# Side-chain changes in a minibinder against a Muribacter muris pseudouridine synthase

The target was a protein annotated as a pseudouridine synthase from Muribacter muris, possibly a single domain of it. The site was a set of strands and adjoining loops, which a 69-residue minibinder met with three strands and a helix.

Target sequence: MKKSLVALAFLSASVFASSEPQVSQTIPQNAPVLRFGVVDTSNKIAQEVGLTYSIANKHHELCWTAFNLPFQMQNKVVEVFISPKAAQFTSAGATVAYSKDKKTHTITTMMPNRQETVGKCWRFDKNDPLGKYKVDIRVDDIIFPTQTFELVK

Starting binder: RKVDSFSEDDYRFIFWFIKNDGGWTIYIILYVRDKRGESSFYIFPKKNLRSKLNKEIRELLRKYLEKVR

Backbone model:
């Protein structure tokens, strides 16, 4: 509890005002935003193709990008995948934890923050269970709305 | 084999369109995948497009916008 107020105490120390410190001029012009979807990478400009990932299509990738983040050197990114059946997720440089039934995978990665932006793409293949997936994405303390996609043949 | 040294990292541009009150904002993401499958994301705001790659990006953007009209 006291640690959550450290930012308040820190601000109070800098302004010395009895009321709230004057920080109004730093209101972000855009709130953090997530874009999530399947892209087709057959051309140099990847085309958004919706939320259906076809395993037969070698050019499909599931991608997301978070924009308008606070500037930092890196962000702690947590992805929670809920799969329709027991699955397996691997990601280089990530810590992967999973539930006993292997239907919930939590993938934690420290990602470089580049111009207030982080992003990632996933590829799936025939070993991945078909059906609807839910994906929760959190960047540090910023929680984005739950996303869904469907993996098909 | 020395020819494999010409196998560059694979890259794509992802154009994300974000609707806001004043219209659309286009974010251009360079997605780079190395030979090990590791991925990197780079954002390209308009003002930072200054290289040979920037010219290629501008041309691709122009062609894309012609398609969506």
């Amino acid at each position: 509890m006291k640690k959550s107020l450290v930012a308040l105490a820190f601000l109070s120390a800098s302004v010395f005002a009895s009321s709230e410190p004057q920080v109004s001029q730093t209101i972000p012009q855009n709130a953090p935003v997530l874009r999530f979807g399947v892209v087709d990478t057959s051309n140099k400009i990847a085309q958004e193709v919706g939320l259906t990932y076809s395993i037969a299509n070698k050019h499909h990738e599931l991608c997301w990008t978070a924009f308008n983040l606070p500037f930092q050197m890196q962000n702690k990114v947590v992805e929670v995948f809920i799969s329709p059946k027991a699955a397996q997720f691997t990601s280089a440089g990530a810590t992967v934890a999973y539930s006993k039934d292997k239907k919930t995978h939590t993938i934690t990665t420290m990602m470089p923050n580049r111009q207030e932006t982080v992003g990632k793409c996933w590829r799936f293949d025939k070993n991945d269970p078909l059906g609807k997936y839910k994906v929760d994405i959190r960047v540090d303390d910023i929680i984005f709305p739950t996303q869904t996609f469907e993996l098909v043949k | 084999r020395k020819v494999d040294s010409f196998s560059e990292d694979d890259y794509r541009f992802i154009f994300w369109f974000i609707k806001n009150d004043g219209g659309w904002t286009i974010y251009i993401i360079l997605y780079v995948r190395d030979k090990r499958g590791e991925s990197s994301f780079y954002i390209f705001p308009k003002k930072n497009l200054r290289s040979k790659l920037n010219k290629e990006i501008r041309e691709l953007l122009r062609k894309y916008l012609e398609k969506v009209r």

All structures and binding effects described here were computed, not measured. Each round altered the parent sequence, meaning the best design so far, and its changes were kept only if predicted binding improved.

## Round 1: F13M

F13M lowered predicted affinity. In the binder's first strand, Phe13 had formed backbone hydrogen bonds with target Lys44 and Ala46, but the variant had no reliable pose. Methionine can make the same bonds, so the ring may have helped position the strand.

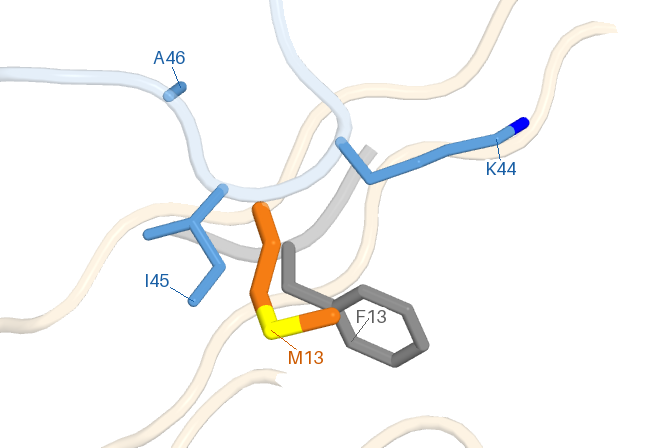
F13M laid onto the earlier pose near target Lys44, Ile45 and Ala46, with the old side chain gray, the new one orange and target residues blue. Each close-up shows one of several predicted models, with close polar atoms joined by dashes; the description keeps to bonds found in a majority of the models.

## Round 2: R12F/F15V

R12F/F15V increased predicted affinity and became the parent sequence. Binder Arg12 had hydrogen-bonded to the target backbone but lay near the like-charged target Lys44. In a shifted pose, Phe12 packed against target Thr41, Glu61, Cys63 and Cys121, while Val15 only grazed target Ile45, which Phe15 had packed against. Trading repulsion for packing plausibly helped, though neither change was tested alone.

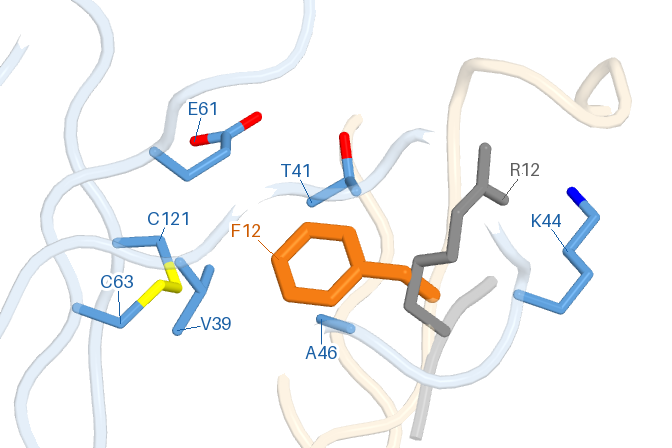
R12F among target Thr41, Lys44, Glu61, Cys63 and Cys121.

## Round 3: F12M

The F12M variant was a poorer predicted binder. Replacing the ring that lay against target Thr41, Glu61 and both cysteines left no dependable pose, suggesting that a flexible hydrophobic chain could not substitute for it.

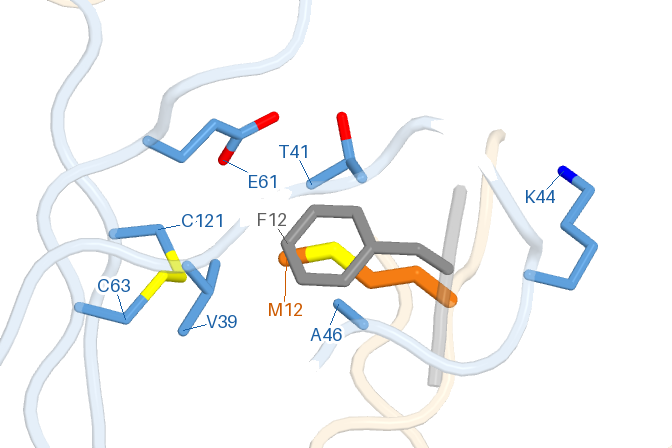
F12M beside target Thr41, Glu61, Cys63 and Cys121.

## Round 4: Y27F

Predicted affinity decreased with Y27F, in the second strand. Without its hydroxyl, the ring still lay against target Phe67, but the pose moved. Binder Asn20 and Asp21 lost hydrogen bonds to target Asn68 and Asn30 respectively, so the cost may have been indirect.

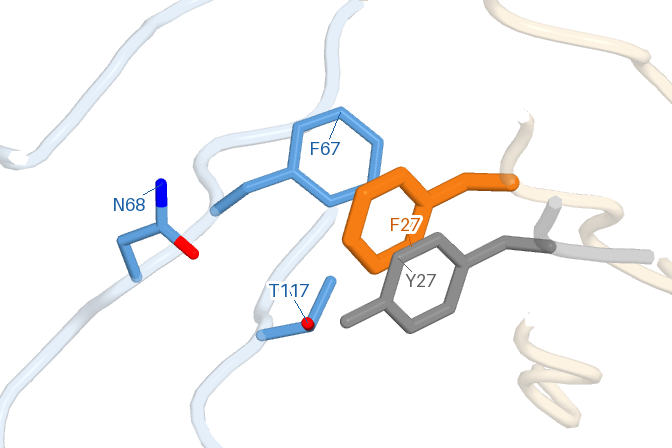
Y27F near target Phe67, Asn68 and Thr117.

## Round 5: Y27L

With Y27L, predicted affinity was lower. Leucine also reached target Phe67, yet the binder shifted again, its Trp16 leaving target Phe67 and its Asn20 losing target Asn30 and Asn68. Keeping one hydrophobic contact was apparently insufficient.

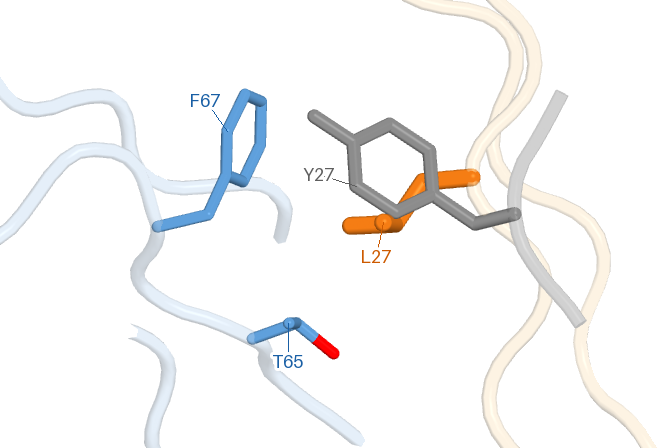
Y27L near target Thr65 and Phe67, with the old binder laid onto the new pose.

## Round 6: V15I/F17W/Y42D

V15I/F17W/Y42D left predicted affinity about the same, so the parent sequence stayed. Ile15 packed more fully against target Ile45, Trp17 kept the backbone hydrogen bond to target Arg35, and Asp42 gave up most of the tyrosine's contact with target Arg114. Gains and losses may have cancelled.

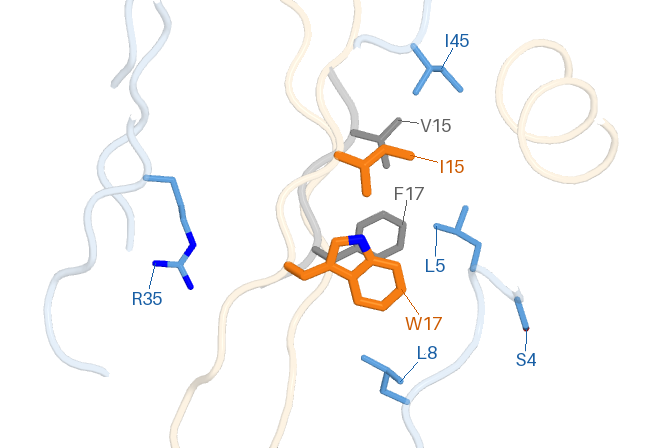
F17W and V15I with target residues including Arg35 and Ile45.

## Round 7: D21N

D21N made a poorer predicted binder. In a binder loop, Asp21 had formed a backbone hydrogen bond with target Asn30, whereas Asn21 rested against target Gln29 in an altered pose. The bond from binder Asn20 to target Asn68 also disappeared, so removing the charge may have unsettled this edge.

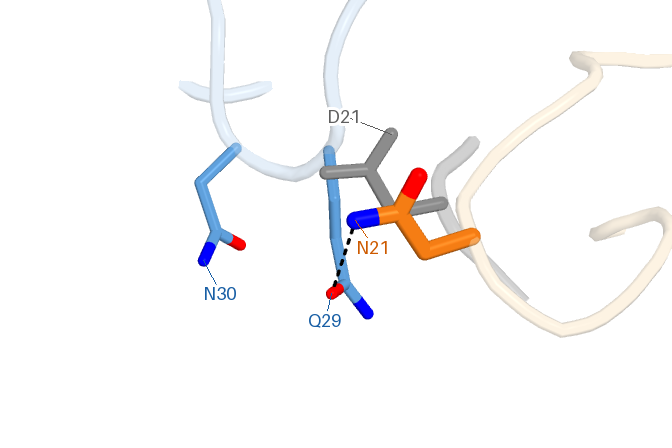
D21N beside target Gln29 and Asn30.

## Round 8: F12Y/F13Y/Y64D

Predicted affinity fell with F12Y/F13Y/Y64D. Two first-strand rings gained hydroxyls, and the second helix lost a tyrosine that had only brushed target Gln47. No credible pose emerged. Burying a hydroxyl can be costly, but the responsible change could not be identified.

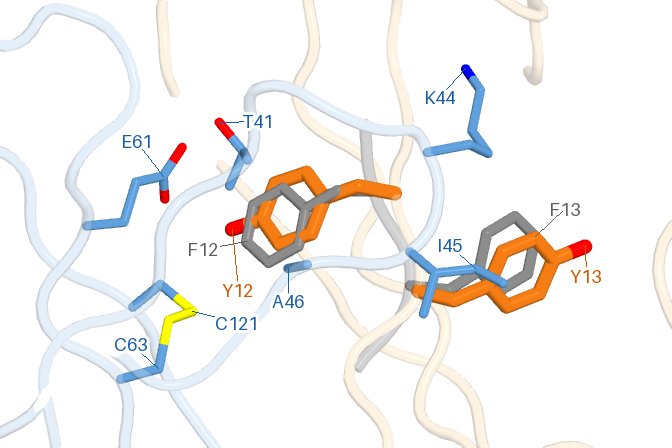
F12Y and F13Y near target Thr41, Lys44, Ala46 and Cys63.

## Round 9: R33E

R33E decreased predicted affinity. Second-strand Arg33 had formed a salt bridge with target Glu61 and a hydrogen bond to the backbone of target Cys121, while lying near the like-charged target Arg123. Glu33 paired with that arginine instead, but the pose shifted and binder Ile14, Asn20 and Asp21 lost contacts. With opposite charges nearby, the reversal may merely have exchanged one conflict for another.

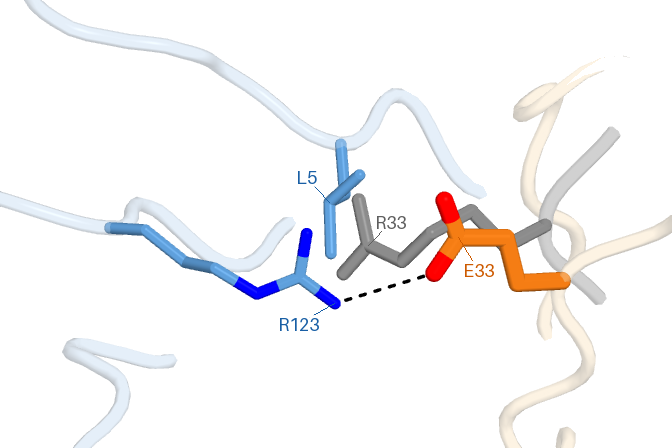
R33E near target Arg123, with the old binder laid onto the new pose.

## Round 10: I57D

Predicted affinity was higher with I57D, which was carried forward. Ile57, in the second helix, had made no consistent target contact. Asp57 formed a salt bridge with target Lys44, and binder Tyr11 exchanged its backbone hydrogen bond to that lysine for a side-chain one. The acid probably helped by adding a partner without sacrificing interface packing.

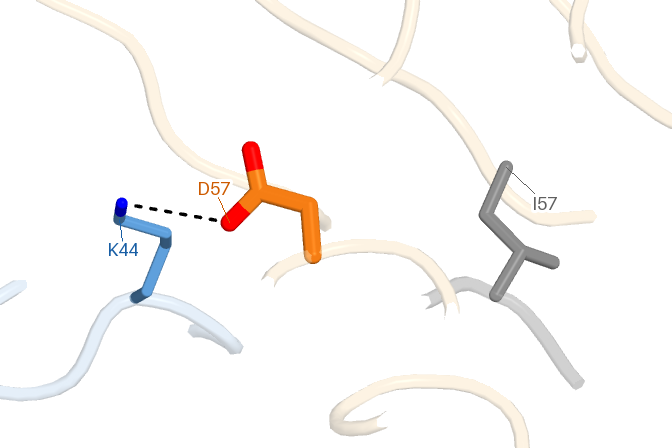
I57D beside target Lys44, with the old binder laid onto the new pose.

## Round 11: Y11Q

Y11Q gave lower predicted affinity. Gln11 still touched target Lys44 but lacked the tyrosine's hydrogen bond, and the salt bridge from binder Asp57 vanished. The ring may have held the flexible lysine in place.

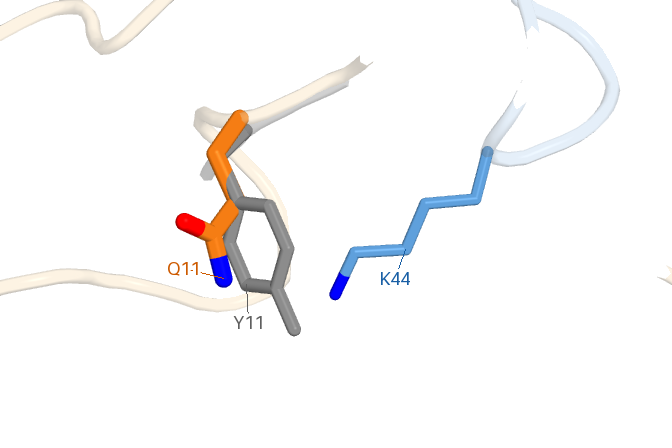
Y11Q beside target Lys44.

## Round 12: F17E/I18W/N20S

F17E/I18W/N20S was a poorer predicted binder. Along the first strand, Glu17 preserved the backbone bond to target Arg35, but the bulkier Trp18 lost the isoleucine's packing against that residue. The shorter Ser20 no longer held target Asn30 or Asn68. The pose shifted, and any of the three changes could have contributed.

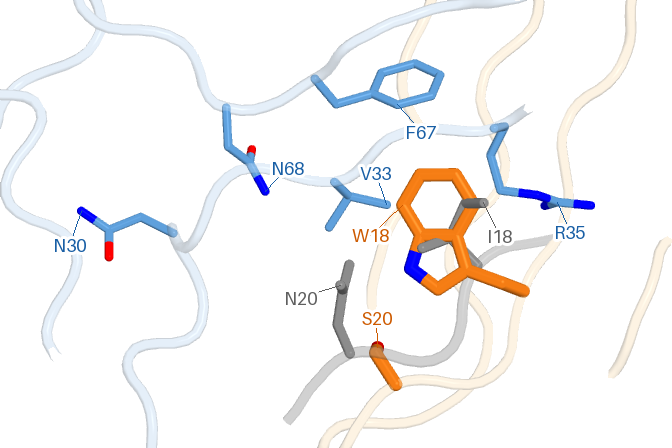
I18W and N20S near target Asn30, Val33, Arg35, Phe67 and Asn68.

## Round 13: I18L/K46Q

Predicted affinity dropped with I18L/K46Q. Leu18 kept the contacts with target Val33, Arg35 and Phe67, while Gln46, in a loop, lost only a faint touch on target Gln115. These local differences explained little, although binder contacts with target Asn30 and Asn68 also disappeared.

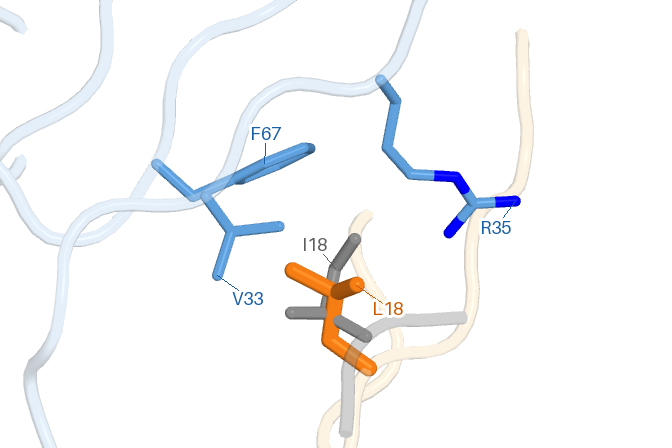
I18L against target Val33, Arg35 and Phe67.

## Round 14: F41Q

F41Q reduced predicted affinity. Third-strand Phe41 had covered target Thr117, Val118 and Gly119. Gln41 kept the backbone bond to target Arg114 and added a hydrogen bond to the backbone of target Lys120, but packed only against the glycine. Glycine leaves a strand's surface exposed, which probably suited a broad ring better.

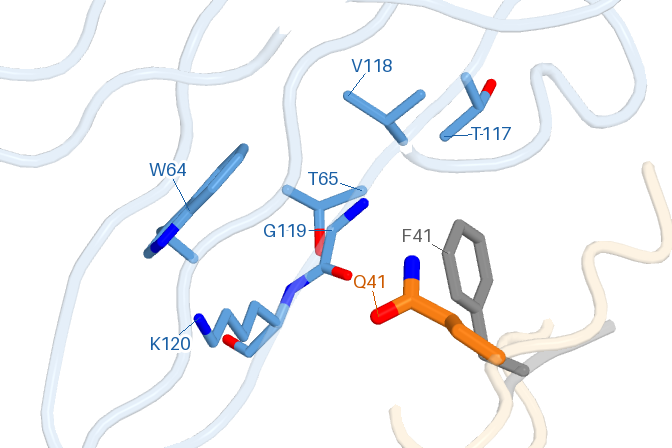
F41Q near target Thr117, Val118, Gly119 and Lys120.

## Round 15: W16F/N20K/Y27M

W16F/N20K/Y27M was a better predicted binder and became the parent sequence. Phe16 packed against target Arg35, Thr65 and Phe67, giving up the tryptophan's hydrogen bond to that threonine and its contact with target Glu48. Lys20 stayed against target Asn30 and Met27 against target Phe67, though both positions lost hydrogen bonds to target Asn68. Elsewhere, binder Asp10 gained a salt bridge with target Arg123. No single change could be credited, but the lost bonds were dispensable in this combination.

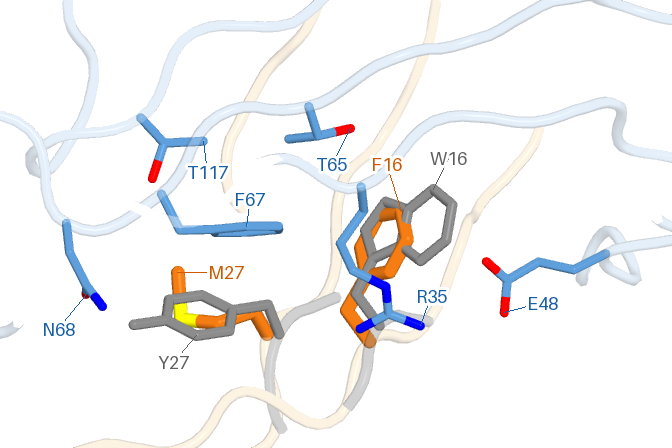
W16F and Y27M near target Arg35, Glu48, Thr65, Phe67 and Asn68.

## Round 16: F13L/I43L/L60G

With F13L/I43L/L60G, predicted affinity decreased. Leu13 kept the backbone pairing and touched target Ile45, third-strand Leu43 lost contact with target Gln115, and Gly60 removed a side chain that had grazed target Lys44. The pose moved and binder Asp10 lost its salt bridge. Glycine may have weakened the helix, though the changes were not separated.

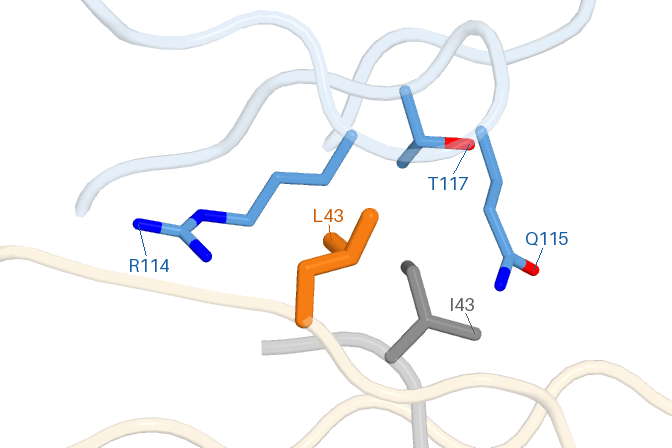
I43L near target Arg114, Gln115 and Thr117.

## Round 17: R33I

R33I increased predicted affinity and was kept. Ile33 surrendered the salt bridge to target Glu61 and the bond to the backbone of target Cys121, but still packed against target Arg123, now without repulsion. Binder Glu38 gained a hydrogen bond to target Ser91, and binder Phe41 reached target Pro112. A neutral, strand-favoring residue seemed to suit this mixed-charge spot better than either arginine or glutamate.

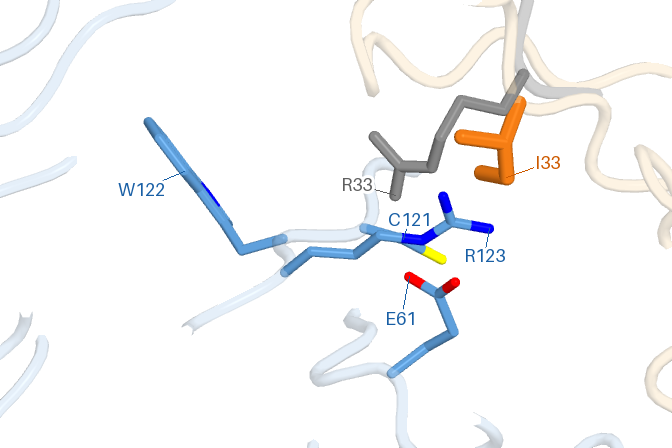
R33I near target Glu61, Cys121, Trp122 and Arg123.

## What the target wants from a binder

The best design carried R12F/F15V/W16F/N20K/Y27M/R33I/I57D. It was a far better predicted binder than the start, with a confidently modelled interface.

Final binder: RKVDSFSEDDYFFIVFFIKKDGGWTIMIILYVIDKRGESSFYIFPKKNLRSKLNKEDRELLRKYLEKVR

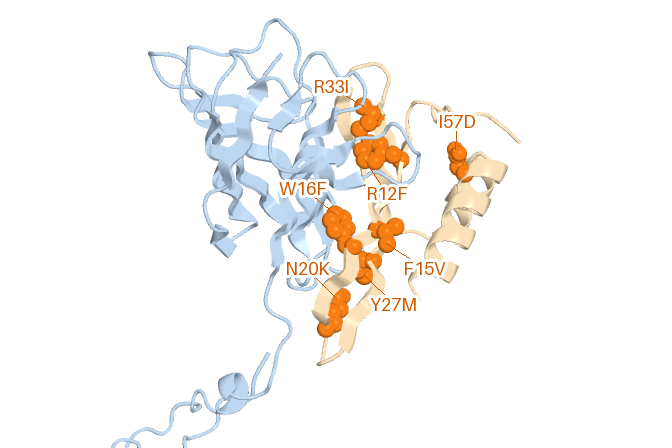
The final complex, with the target pale blue, the binder pale orange and side chains that differ from the start as orange spheres.

The predictions favored an aromatic-rich sheet, anchored by backbone bonds from binder positions 13 and 17 to target Lys44, Ala46 and Arg35. Phenylalanine was preferred at binder position 12, against target Val39, Thr41 and Cys63, at position 13, and at position 41, over target Thr117 to Gly119. Hydrophobic binder residues Phe16, Ile18, Met27 and Ile29 surrounded target Phe67, though the phenylalanine and methionine were tested only as part of a combination.

Around this core, the predictions favored binder Tyr11 and Asp57 beside target Lys44, although the aspartate's salt bridge appeared only as packing in the final model. They also favored binder Asp21 at target Asn30 and a neutral Ile33 against target Arg123.

The changes to avoid, by these predictions, were flexible replacements for the rings at binder positions 11, 12, 13 and 41, either charge at position 33, and phenylalanine or leucine as lone changes at position 27. A new hydrogen bond or salt bridge did not raise predicted affinity when it came at the expense of established packing.